Client: An exposed tryptophan stands out on the sheet of my target, small ribosomal subunit protein bS6 from an unclassified Zixibacteria organism.

The target sequence is: MEQKEVIGGEKLRIYETIFVLDPSLDEHAIQKEIEKVEQLIINHQGRIIKNEKWGMKKFAYPIKKKLQGYYTLVYFEGAGNIPTELERSYELNESCLRYLTVVSEEKGKQPEGEENKEVVKTNASPSE

My starting nanobody is: QVQLAESGGGLVQAGGSLRLSCAASGRTDDIIRLGWFRQAPGKERDFVAGIYWLSGSTYYADSVKGRFTITRDNYKNTLYLQMDSLKPEDTAVYYCKGLAFGVSKGSSYDVWGQGTLVTVSS

Consultant: Every structure and every effect on binding here comes from computation, not experiment. Numbering is sequential along each chain, with no antibody scheme. Replacements are always in the binder, and each candidate builds on, and is compared with, the incumbent, the best design so far.

Client: In CDR3, F101 rests against target V20, R98, Y99 and L100, and G102's backbone hydrogen-bonds to R98. Does F101->I/G102->K weaken or strengthen the predicted association?

Consultant: It weakens it greatly. The binder shifts, I101 keeps only target R98, and K102 finds no steady partner. Losing the broad ring or the flexible glycine could each be responsible.

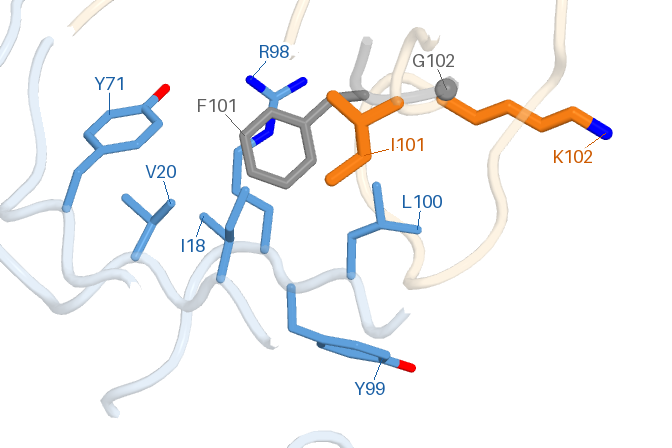
F101->I/G102->K near target V20, R98, Y99 and L100, with old side chains gray, new ones orange and target residues blue. The close-ups each come from a single predicted structure, whose polar contacts are dashed; the description keeps to bonds found in a majority of the models.

Client: CDR2's S57 grazes target E52, while CDR3's K105 hydrogen-bonds to the target backbone at Y90, E91, N93 and C96. With S57->Y/K105->N, would the binder hold on more firmly?

Consultant: No, about as firmly in the prediction. In a shifted pose, Y57 lies along target P111 to E114, and N105 bonds to the backbone of L97 and Y99. Gains may offset losses.

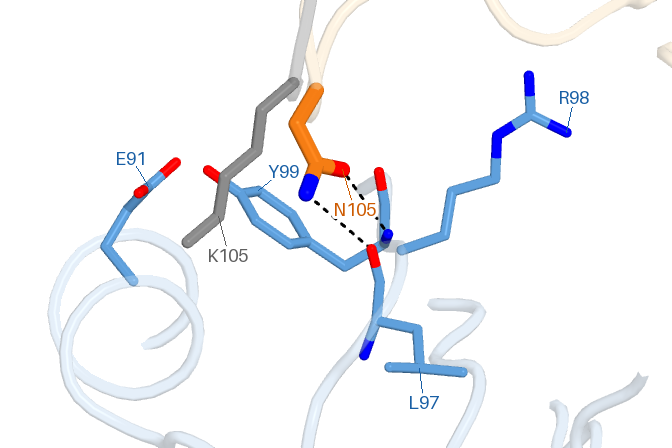
K105->N near target E91, L97, R98 and Y99, with the old binder overlaid on the new pose.

Client: CDR1's D30 forms a salt bridge with target R98, and CDR3's L99 sits against target L100 and V102. What happens with D30->E/L99->Y?

Consultant: Predicted binding decreases. Y99 keeps leucine's partners, but the binder moves and E30 hardly reaches target R98. The longer acid or the bulkier ring may fit poorly.

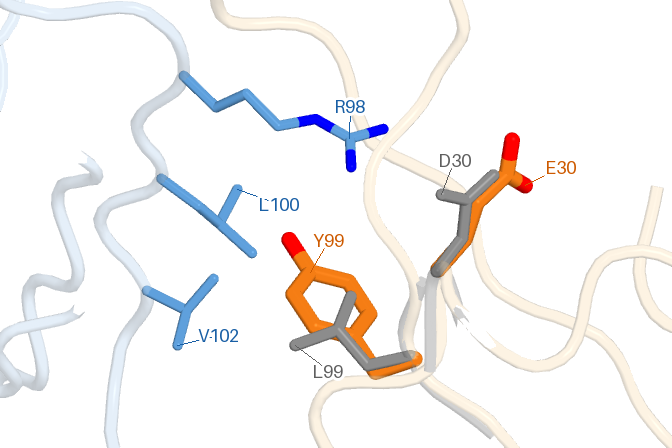
D30->E/L99->Y near target R98, L100 and V102, with the old binder overlaid on the new pose.

Client: CDR1's R33 pairs with target E16 and E105, while CDR3's D110 has no steady partner. Does R33->H/D110->N weaken or strengthen the association?

Consultant: Neither, as modelled. H33 and N110 make no lasting contact, so the arginine's salt bridges appear dispensable.

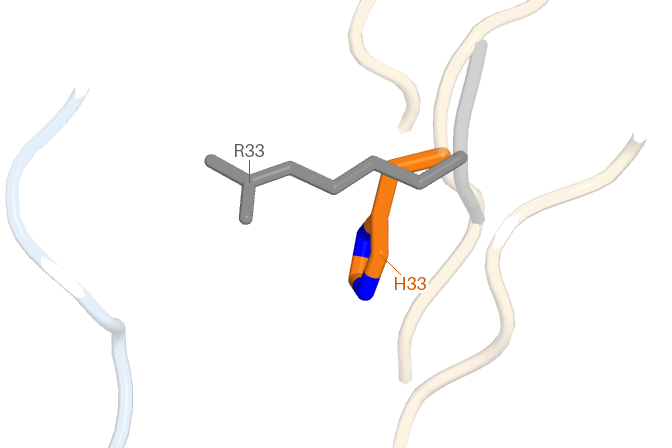
R33->H, with the old binder overlaid on the new pose and no target residue close enough to draw.

Client: CDR2's S55 touches target W54, the exposed tryptophan, and CDR3's S108 touches target L100. Would S55->G/S108->D give a firmer hold?

Consultant: No, the computed hold is similar. G55 only brushes target W54, and D108 stays on L100. Binder R33 trades target E105 for E106, which may compensate.

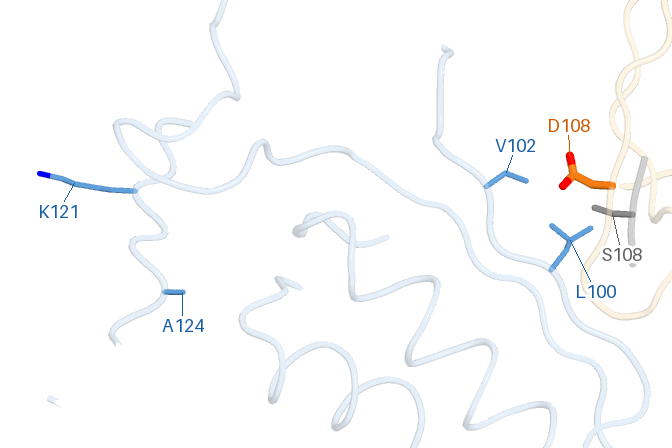
S108->D beside target L100, V102, K121 and A124.

Client: CDR3's K97 forms a salt bridge with target E105. What if I introduce K97->L/S108->T, again changing the serine on target L100?

Consultant: Predicted binding stays put. T108 keeps its contact, L97 has no steady partner, and binder D29 gains a bridge to target K58. The original bridge seems replaceable.

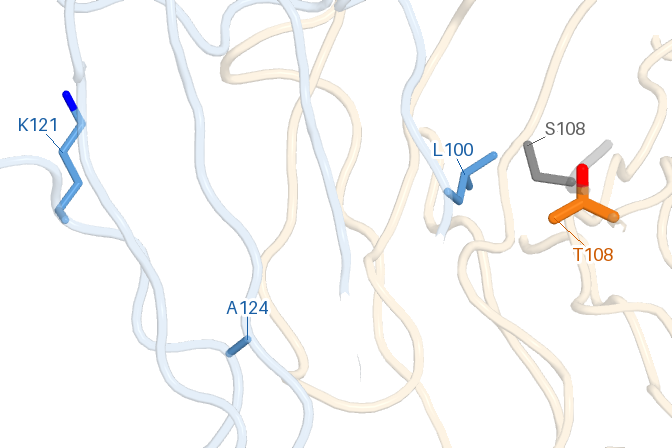
S108->T beside target L100, K121 and A124.

Client: CDR3's Y109 makes no steady target contact. Does Y109->L weaken or strengthen the association?

Consultant: Neither, by prediction. L109 is also unengaged. The pose shifts and binder G102 loses its hydrogen bond to target R98, suggesting that this bond is not essential.

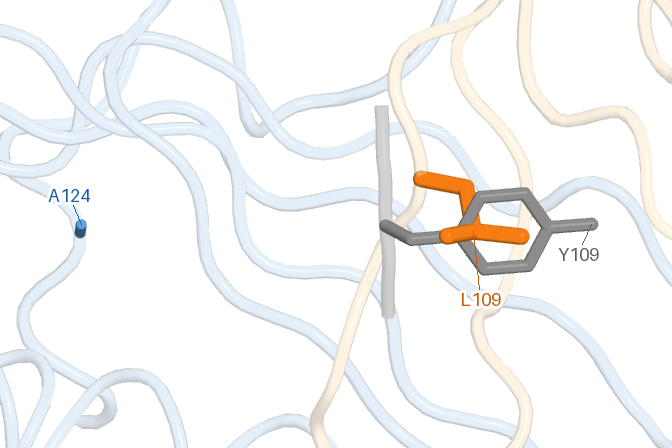
Y109->L near target A124.

Client: Take G102, bonded to target R98, and the unengaged D110. With G102->S/D110->H, would the binder hold on more firmly?

Consultant: No, less firmly in the model. Neither new residue engages steadily, and binder L99 leaves target L100 and V102. A side chain at 102 may distort the loop, though the histidine could contribute.

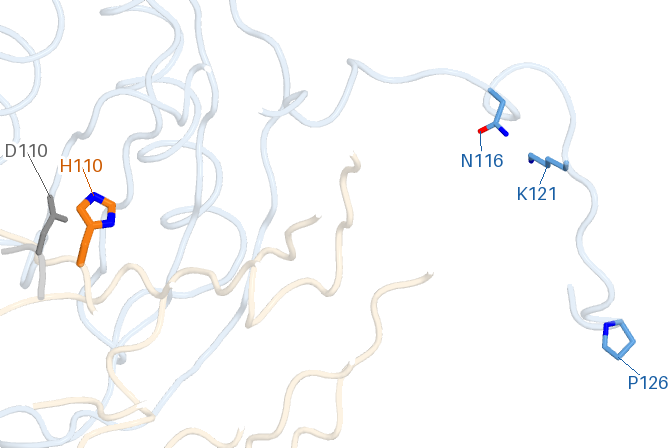
D110->H near target N116, K121 and P126.

Client: What happens with L99->K/D110->K, replacing the leucine on target L100 and V102 along with that free aspartate?

Consultant: Expected binding decreases. K99 only skims those residues, K110 has no steady partner, and binder R33 loses its salt bridges. A charge probably suits this hydrophobic patch poorly, but the replacements aren't separated.

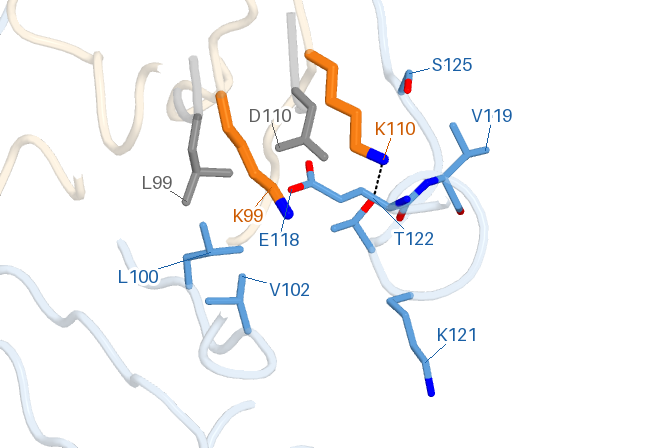
L99->K/D110->K near target L100, V102, E118 and K121.

Client: CDR3's G106 grazes target Y99. Does G102->S/G106->F, also replacing the glycine bonded to target R98, weaken or strengthen the association?

Consultant: It is predicted to weaken it. F106 lies against target E91 and Y99, but S102 scarcely meets R98, and binder K105 loses its bonds to target Y90 and E91. The loop's shape may depend on either glycine.

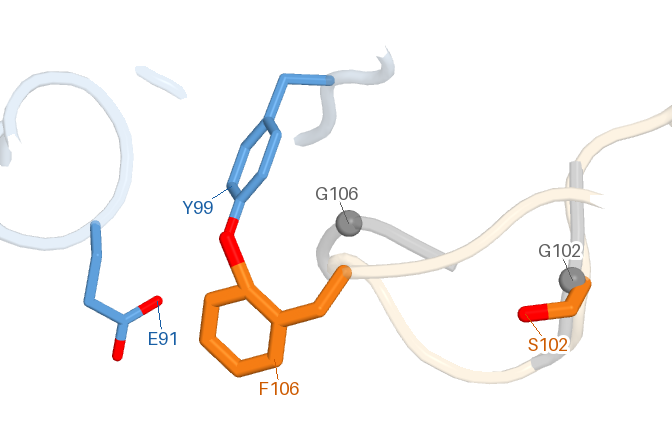
G102->S/G106->F near target E91 and Y99, with the old binder overlaid on the new pose.

Client: CDR1's I32 lightly touches target I18 and L100. Would I32->W/G102->D, again changing the glycine at target R98, hold more firmly?

Consultant: No, far less firmly, as computed. W32 settles on target I18 and L100, but D102 is unengaged, binder D30 loses its bridge, and binder F101 leaves target Y99 and L100. Either replacement could be displacing CDR3.

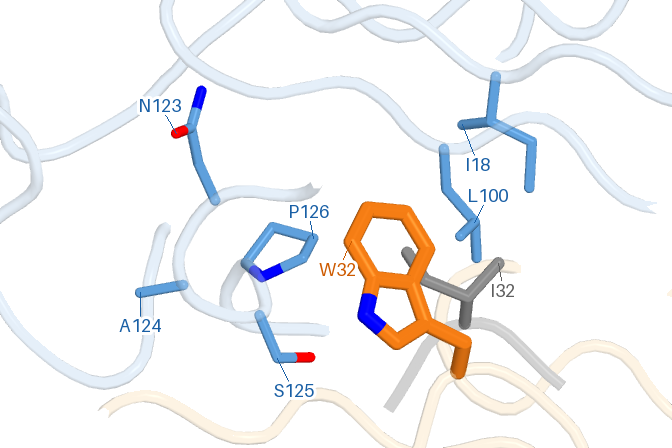
I32->W with target I18, L100 and N123 to P126.

Client: CDR1's R27 leans on target Y61, and S108 on target L100. What happens with R27->K/S108->R?

Consultant: Modelled binding stays level. R108 reaches target L100 and V102 and bonds to T101's backbone, while K27 nearly lets go of Y61. The effects may cancel, or both may be small.

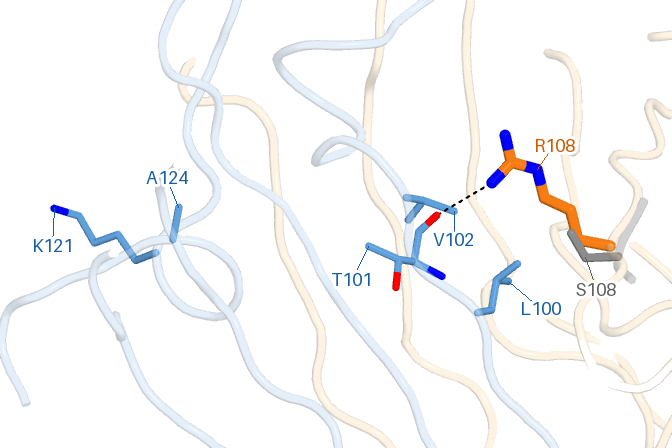
S108->R beside target L100, T101 and V102.

Client: CDR2's L54 nestles against target W54, K57 and Y71. Does L54->E weaken or strengthen the association?

Consultant: It weakens the predicted association. E54 still touches target W54 and gains a salt bridge with K57, but loses Y71. The ion pair probably cannot repay the cost of putting a carboxylate against aromatic rings.

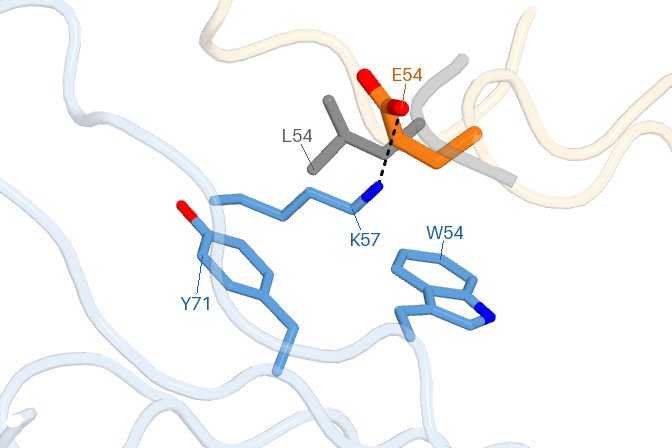
L54->E beside target W54, K57 and Y71.

Client: S55 touches target W54, while CDR3's S104 has no steady partner. With S55->P/S104->G, would the binder hold on more firmly?

Consultant: Yes, more firmly by prediction, and this candidate becomes the incumbent. The pose shifts, but P55 still meets target W54 and G104 remains free, so the contacts don't explain the gain. Proline might stiffen CDR2, or glycine might ease a CDR3 turn.

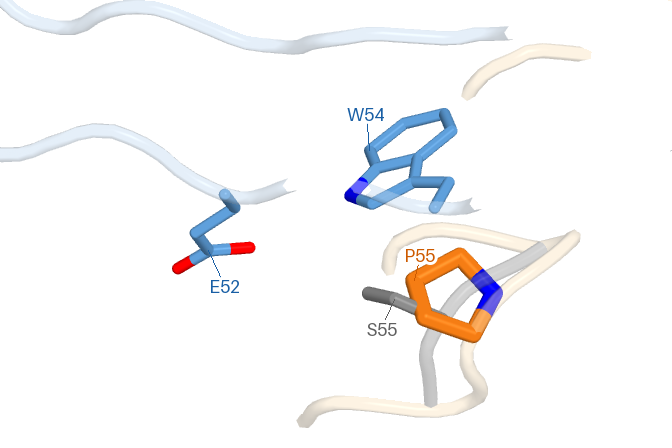
S55->P beside target E52 and W54.

Client: On that incumbent, what happens if I introduce D110->Y, where the aspartate still lacks a partner?

Consultant: Predicted binding increases, and the replacement joins the incumbent. Y110 lies against target V102 and E118 in an adjusted pose. Its large ring plausibly covers surface that asparagine, histidine and lysine do not engage in the earlier candidates.

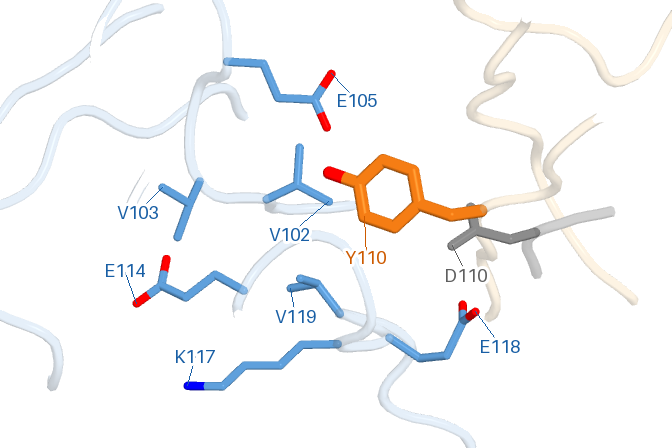
D110->Y among target V102, V103, E105 and E118.

Client: R33 still bridges to target E16 and E105. Does R33->K weaken or strengthen the association?

Consultant: Neither, in the model, so arginine stays. K33 keeps only the bridge to target E16. As with histidine, these charge pairs seem to add little.

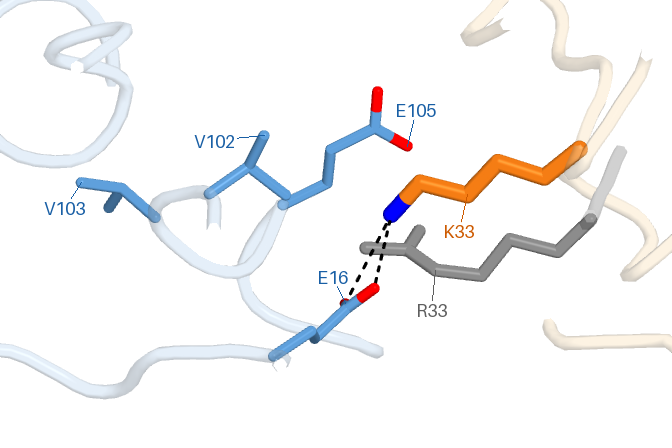
R33->K near target E16, V102, V103 and E105.

Client: With S108->A, trimming the serine against target L100, would the hold be firmer?

Consultant: No, it is expected to be about the same. A108 still touches target L100, so the hydroxyl seems unnecessary. The incumbent stands.

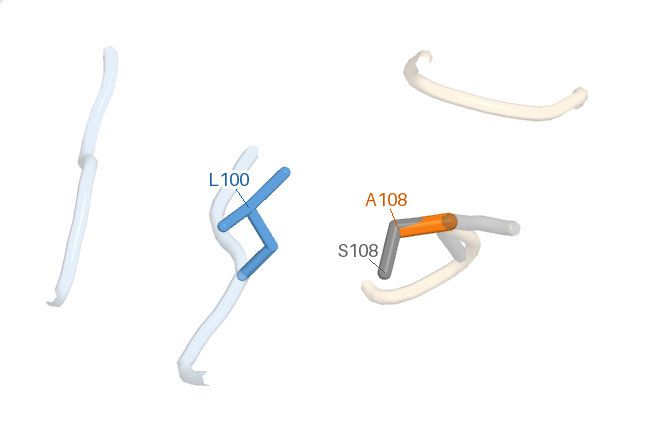
S108->A beside target L100, with the old binder overlaid on the new pose.

Client: Which design comes out best overall?

Consultant: The one carrying S55->P/S104->G/D110->Y, predicted to bind far better than the start, with a confidently modelled interface.

Its sequence is: QVQLAESGGGLVQAGGSLRLSCAASGRTDDIIRLGWFRQAPGKERDFVAGIYWLPGSTYYADSVKGRFTITRDNYKNTLYLQMDSLKPEDTAVYYCKGLAFGVGKGSSYYVWGQGTLVTVSS

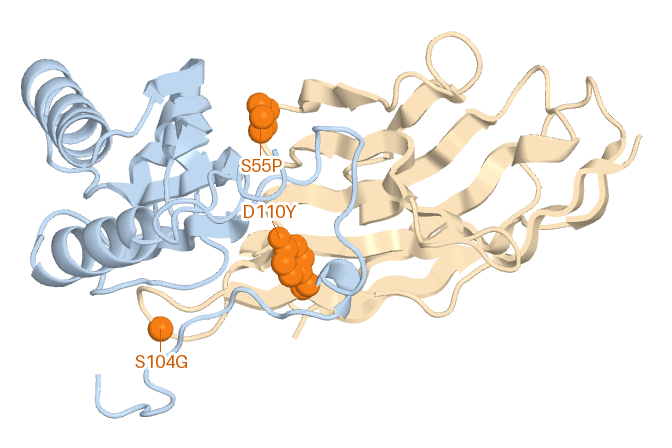
The final complex, with the target pale blue, the binder pale orange and side chains that differ from the start as orange spheres.

Client: So what does this target want from a binder?

Consultant: The predictions favor hydrophobic and aromatic cover for its sheet: binder F101 over target V20 and R98 to L100, binder L99 on target L100 and V102, and binder Y110 on target V102 and E118. Around target W54, they favor binder L54 and P55, although proline's benefit cannot be separated from that of G104. Binder positions 33 and 108 are tolerant, and the salt bridges to target E105 look optional.

They argue against glutamate at binder position 54, and for keeping D30, L99, F101 and especially G102. Every candidate replacing that glycine has weaker predicted binding, though always alongside another replacement. Avoid buying a new contact at the expense of CDR3's fit on the sheet.